Researcher: The binder covers an exposed strand of the target, the hydrophobic patch beside it, an acidic helix and several loops. The target is a Uma2 family endonuclease from Acidobacteriaceae, possibly just one domain of it.

Target sequence: MFPEDRIQVSDTRYRVADICVVKRSTPLETIIRTPPLLCIEILSPEDRMSRTQEKVDDYIQMGVQAVWVIDPRRRRAYVADRSVTLQPAEDVLTLEGTEIRVPVAEIFSELDEMDALG

Starting minibinder: HKTRFVKRTKVFDAKDEKDIKKLEKMYEESLKKIIEEAKKKGKKPSLDDLYDPKEEFLFKYYLSAIIMRRGLFPLNDLKGKDVYVKLNLWEEVN

Modeller: None of these binders has been made or tested, so every structure and binding effect is a prediction.

Researcher: Take K60R/S64L/N88Q. Binder Lys60 forms a salt bridge with target Asp18 and hydrogen-bonds to the backbone of target Ile42. Ser64 touches target Ile19, and Asn88 pairs with the exposed strand.

Modeller: This mutant is predicted to diminish binding. Gln88 keeps the pairing and Leu64 meets target Ile42, but Arg60 retains only the salt bridge. Binder Thr9 also loses its backbone bond to target Pro3. The missing hydrogen bonds may be the cost.

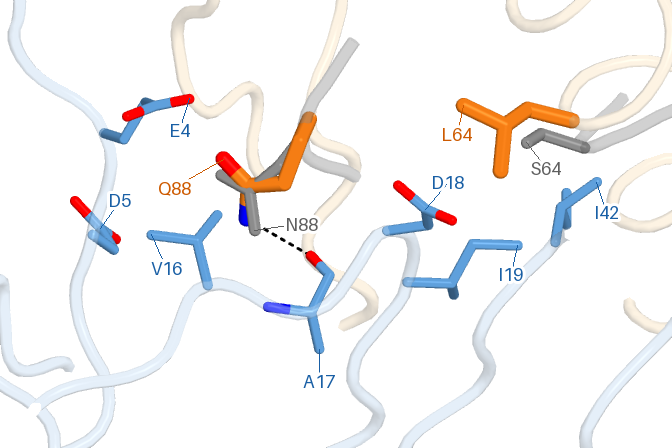
N88Q and S64L near target Val16, Asp18, Ile19 and Ile42, with old side chains gray, new ones orange and target residues blue. Only one of the repeated predictions is pictured each time, with dashes for its possible hydrogen bonds; the text follows the consensus of the predictions, so the two can differ.

Researcher: What about Y51M/S64Y/L87R? Binder Tyr51 lies against target Pro45 and Arg73, while Ser64 and Leu87 both touch target Ile19.

Modeller: Binding is predicted to diminish. Met51 keeps only the proline contact, Tyr64 finds no stable partner, and Arg87 merely grazes the strand. Uncovering the hydrophobic Ile19 probably contributes.

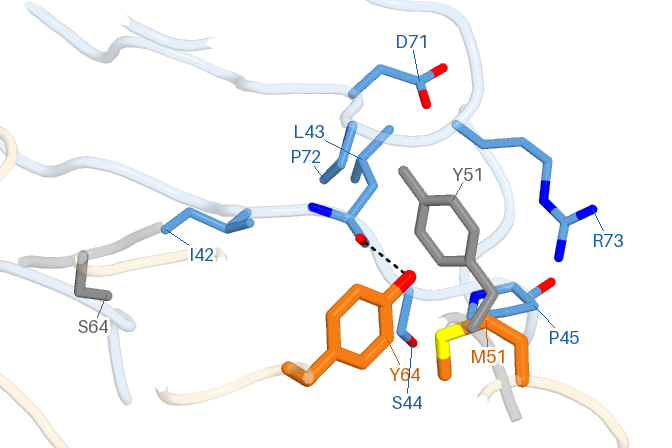
Y51M and S64Y with target Ile42, Pro45, Pro72 and Arg73.

Researcher: And Y27K/S64L? Binder Tyr27 hydrogen-bonds to target Glu110, and Ser64 sits by target Ile19.

Modeller: The pair is predicted to diminish binding. Leu64 still touches Ile19, but Lys27 makes no lasting contact, despite the target helix being acidic. Losing the tyrosine's bond is a plausible cause, though the leucine may share responsibility.

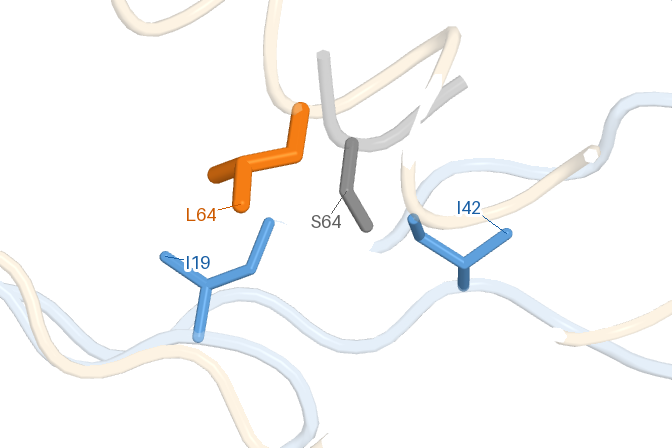
S64L beside target Ile19 and Ile42.

Researcher: In L47Q/G80Y/N88Y, binder Leu47 and Gly80 start at the fringe of the interface, while Asn88 bonds to the backbone of target Ala17 and Asp18.

Modeller: The prediction is diminished binding. Gln47 reaches target Pro72 and Tyr80 meets target Thr98 and Glu99. Tyr88, however, leaves the strand pairing for target Cys20, Leu28 and Ile32. The added contacts apparently do not repay the lost backbone bonds.

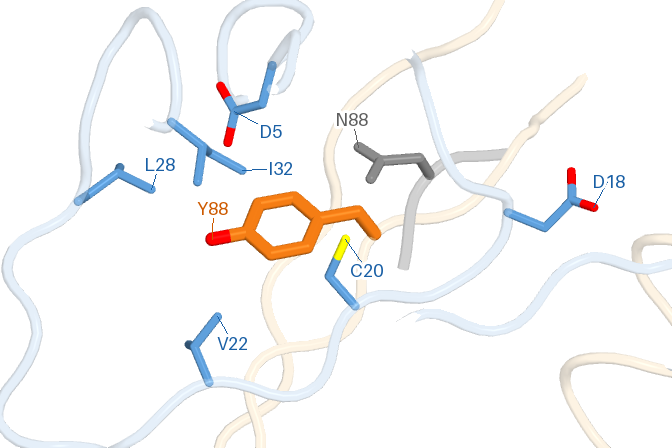
N88Y with target Asp18, Cys20, Leu28 and Ile32, the old binder overlaid on the new pose.

Researcher: How does Y51F/F59Y/Y84H fare? Binder Tyr51 touches target Pro45 and Arg73, Phe59 touches target Pro72 and Leu111, and Tyr84 pairs with target Val22.

Modeller: Predicted binding is essentially unchanged, so the starting sequence remains the working design. Phe51 covers both target prolines, Tyr59 moves to target Ser44 and Pro45, and His84 keeps the backbone pairing. Exchanging similar rings seems tolerable here.

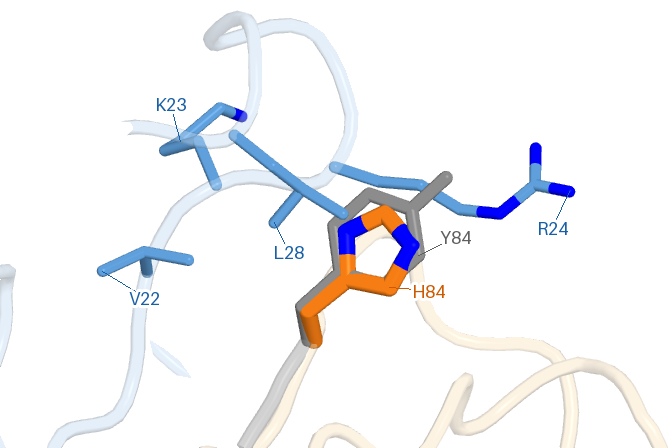
Y84H near target Val22, Arg24 and Leu28.

Researcher: Consider R70D/L87E. Binder Arg70 forms salt bridges with target Glu106 and Glu110, and Leu87 rests against target Ile19.

Modeller: These replacements are predicted to diminish binding. Asp70 loses both bridges and hardly reaches the helix, while Glu87 stays against Ile19. One acid now faces an acidic surface and the other a hydrophobic residue, and both are likely poor matches.

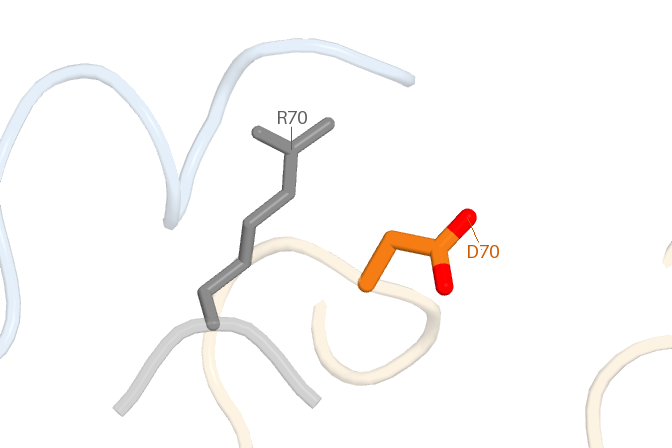
R70D, with the old binder overlaid on the new pose and no target residue close enough to draw.

Researcher: What of D13I/F59W? Binder Asp13 has a salt bridge to target Arg24, and Phe59 lies against target Pro72 and Leu111.

Modeller: Here binding is predicted to diminish sharply. Ile13 has no stable contact, and binder Thr9 loses its hold on target Pro3 and Asp5. Trp59 trades Leu111 for target Leu43 and Ser44. The salt bridge may help anchor the binder's first strand, though the bulkier ring could also be responsible.

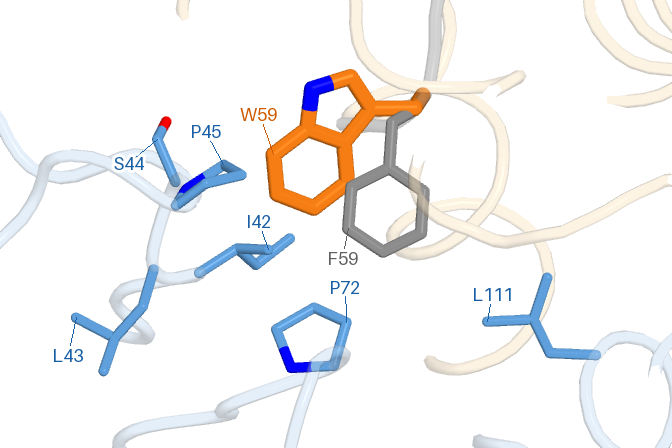
F59W among target Leu43, Ser44, Pro72 and Leu111.

Researcher: Take K7R/L87F/N88D. Binder Lys7 forms a salt bridge with target Asp18, Leu87 touches target Ile19, and Asn88 bonds to the backbone at target Ala17 and Asp18.

Modeller: Diminished binding is predicted. Arg7 and Phe87 keep their partners, but Asp88 loses the bond to Ala17. It also puts a negative charge near the target's Asp18, which is probably unfavorable.

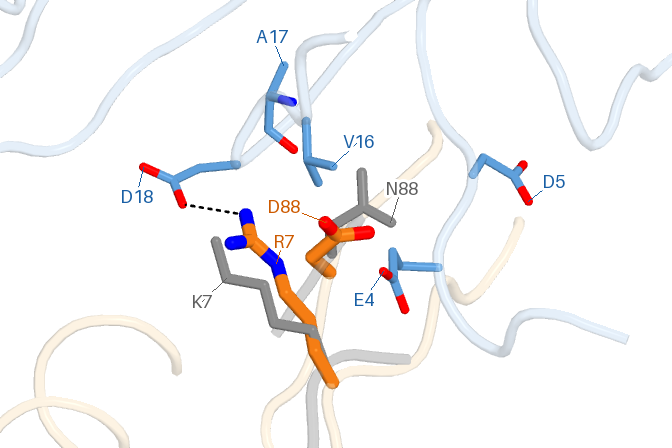
N88D and K7R near target Glu4, Val16, Ala17 and Asp18.

Researcher: And R8K/I34M/V85T? Binder Arg8, Ile34 and Val85 only brush the target, at Pro3, Met114 and the exposed strand respectively.

Modeller: The mutant is predicted to diminish binding greatly. Met34 now rests against target Met114, Lys8 and Thr85 remain marginal, and binder Val11 leaves target Leu28. These small contact changes do not explain so large an effect.

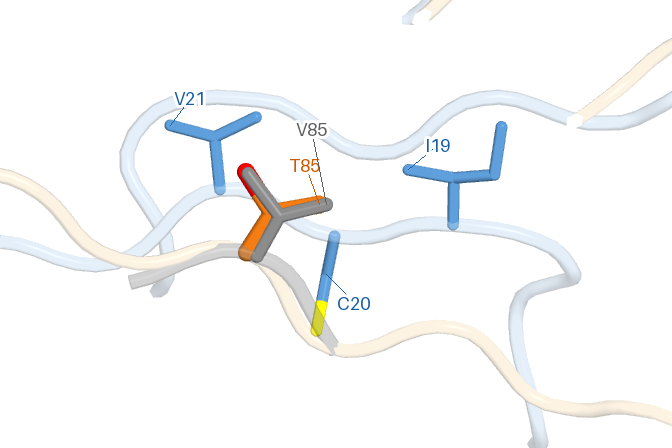
V85T beside target Ile19, Cys20 and Val21.

Researcher: What about I67K/P74I? Both sit in the binder's second helix, where Ile67 touches target Ile107 and Pro74 has no stable target contact.

Modeller: Together they are predicted to boost binding greatly, and this becomes the working design. Lys67 forms a salt bridge with target Asp18 and lies along target Ile19, while Ile74 reaches target Trp68. Binder Tyr27 and Arg69 gain bonds to target Glu113. Lysine offers both a hydrocarbon stem and a charged tip, and removing a proline may let the helix settle differently. The credit cannot be divided between them.

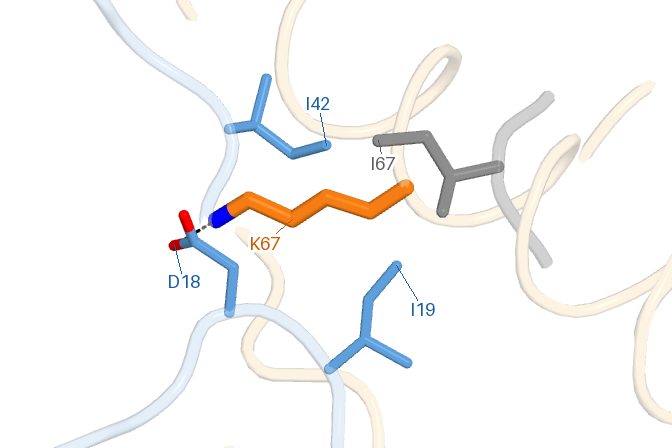
I67K with target Asp18, Ile19 and Ile42, the old binder overlaid on the new pose.

Researcher: On that working design, consider Y27G/L47I. Binder Tyr27 lies against target Glu110 and bonds to target Glu113, while Leu47 touches target Arg73.

Modeller: Predicted binding diminishes. Gly27 loses the contacts, Ile47 moves to target Leu111, and binder Arg69 switches from Glu113 to Glu110. As with the earlier lysine, removing the ring at 27 probably costs its grip on the target helix. Glycine may also loosen the binder's own helix.

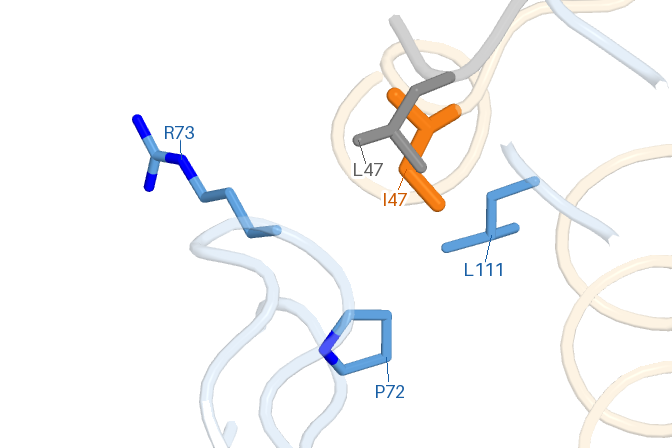
L47I near target Pro72, Arg73 and Leu111.

Researcher: How about V11A/L47E/R70I? Binder Val11 touches target Leu28, and Leu47 touches target Arg73. Arg70 lies against target Ile107 and forms a salt bridge with target Glu110.

Modeller: This combination is predicted to boost binding, and all three replacements enter the working design. Ala11 nearly lets go of Leu28, but Glu47 gains a salt bridge to target Arg75. Binder Ile70 nestles against target Ile19 and Ile107, and binder Lys67 adds target Ile42. Position 70 seems to suit a hydrophobic side chain, which would fit the earlier result with aspartate, though no replacement is isolated.

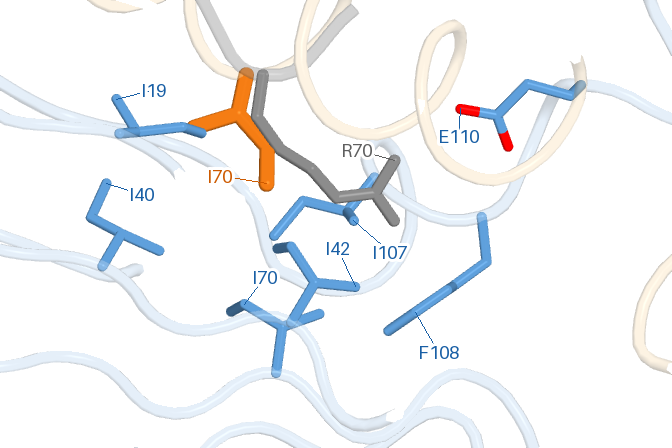
R70I among target Ile19, Ile40, Ile42, Ile107 and Glu110.

Researcher: Take R8L/A11G/E47Q. Binder Arg8 rests on target Pro3, Ala11 grazes target Leu28, and Glu47 pairs with target Arg75.

Modeller: Binding is predicted to stay about level, so the working design stands. Leu8 keeps the proline contact, and Gly11 has no steady partner. Gln47 hydrogen-bonds to Arg75 and the backbone of target Pro72, suggesting that a neutral polar group can substitute for the charge.

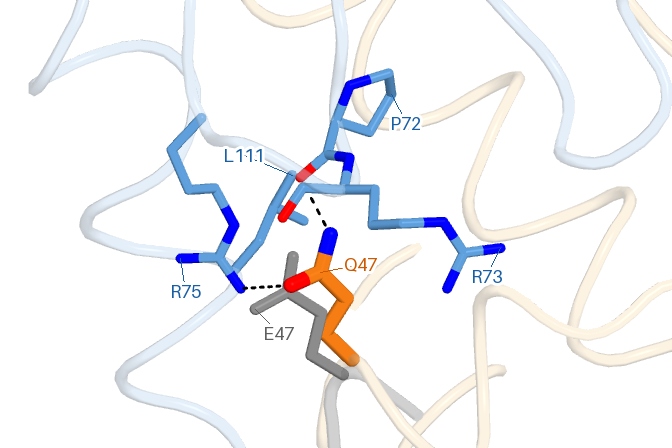
E47Q near target Pro72, Arg73 and Arg75.

Researcher: And T9S/P45R/Y51R? Binder Thr9 makes backbone bonds with target Pro3 and Asp5, and binder Pro45 touches target Met114. Tyr51 bonds to the backbone of target Leu43 and covers target Ser44, Pro45, Pro72 and Arg73.

Modeller: They are predicted to diminish binding. Arg45 gains a salt bridge to target Asp115, but Ser9 loses the pairing with Pro3. Arg51 covers less surface and brings its positive charge close to target Arg73. Repulsion and the lost pairing probably outweigh the new bridge.

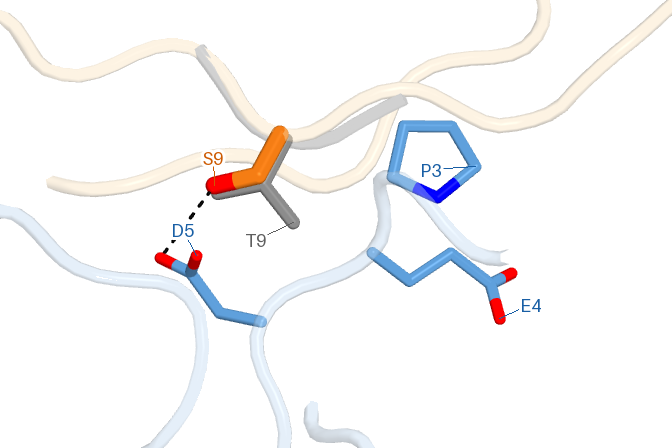
T9S beside target Pro3, Glu4 and Asp5.

Researcher: What of E47N/V85A/L87W? Binder Glu47 pairs with target Arg75, Val85 skims the exposed strand, and Leu87 touches target Ile19.

Modeller: The predicted effect is greatly diminished binding. Asn47 bonds to the backbone of target Arg73, perhaps being too short for Arg75. Ala85 and Trp87 keep similar contacts, but the binder's first strand slips: Ala11 pairs with target Pro3 in place of Thr9, and Asp13 approaches the like-charged target Asp5. Changes at 85 and 87 may disturb the binder's own sheet.

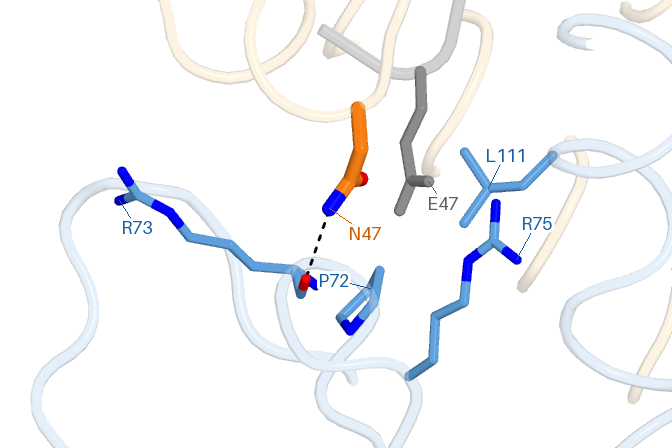
E47N near target Pro72, Arg73 and Arg75.

Researcher: Consider R8F/K15Q. Binder Arg8 rests on target Pro3, and Lys15 only just reaches target Arg24.

Modeller: Binding is predicted to diminish substantially. Gln15 gains a backbone hydrogen bond with Arg24, but Phe8 loses its contact and binder Thr9 no longer pairs with Pro3. Since the mutant with leucine at 8 holds level, lost charge seems a less likely cause than a displaced strand.

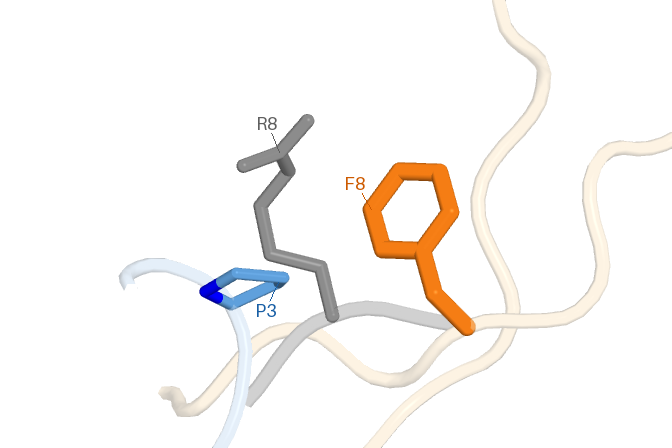
R8F by target Pro3, with the old binder overlaid on the new pose.

Researcher: How does Y51W/D77E/N88S fare? Binder Tyr51 bonds to the backbone of target Leu43, while Asp77 touches target Ile100 and bonds to the backbone of target Arg101. Asn88 pairs with target Asp18 and contacts target Glu4 and Val16.

Modeller: This mutant is predicted to diminish binding. Trp51 covers the same residues but loses the hydrogen bond, Glu77 hardly makes contact, and Ser88 keeps only Asp18. Binder Thr9 again parts from target Pro3. Several small losses probably add up.

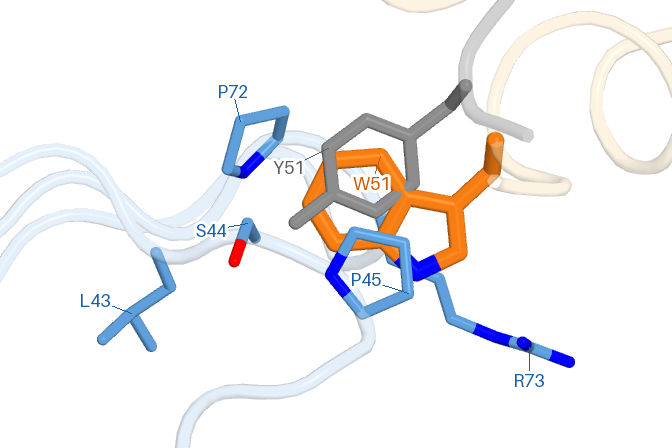
Y51W with target Leu43, Ser44, Pro45, Pro72 and Arg73.

Researcher: Which design is best overall?

Modeller: The one carrying V11A/L47E/I67K/R70I/P74I. It is predicted to boost binding greatly over the start, and its interface is modelled with confidence.

Final sequence: HKTRFVKRTKAFDAKDEKDIKKLEKMYEESLKKIIEEAKKKGKKPSEDDLYDPKEEFLFKYYLSAIKMRIGLFILNDLKGKDVYVKLNLWEEVN

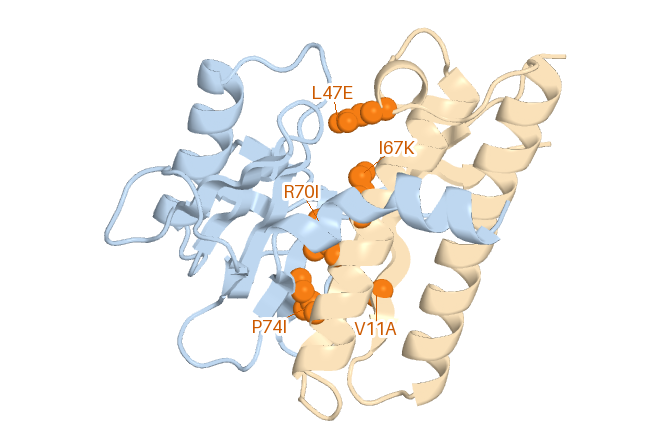
The final complex, with the target pale blue, the binder pale orange and side chains that differ from the start as orange spheres.

Researcher: What does this target want from a binder?

Modeller: The predictions favor backbone pairing at two places: binder Tyr84, Lys86 and Asn88 along target Val22, Cys20 and Asp18, and binder Thr9 against target Pro3. They favor hydrophobic cover nearby, with binder Ile70 on target Ile19 and Ile107, Ile74 on target Val21 and Ile100, and Leu87 on target Ile19.

Around that core, the favored binder has lysine at 67 for target Asp18, aspartate at 13 for target Arg24, and glutamate or glutamine at 47 for target Arg75. It keeps tyrosine at 27 against the acidic helix and a tyrosine-sized ring at 51 over the target's prolines.

The predictions disfavor acids facing acids, arginine facing arginine, charge at binder position 87, and anything that unsettles the paired strands. Because the replacements come in groups, these preferences for individual positions remain inferences.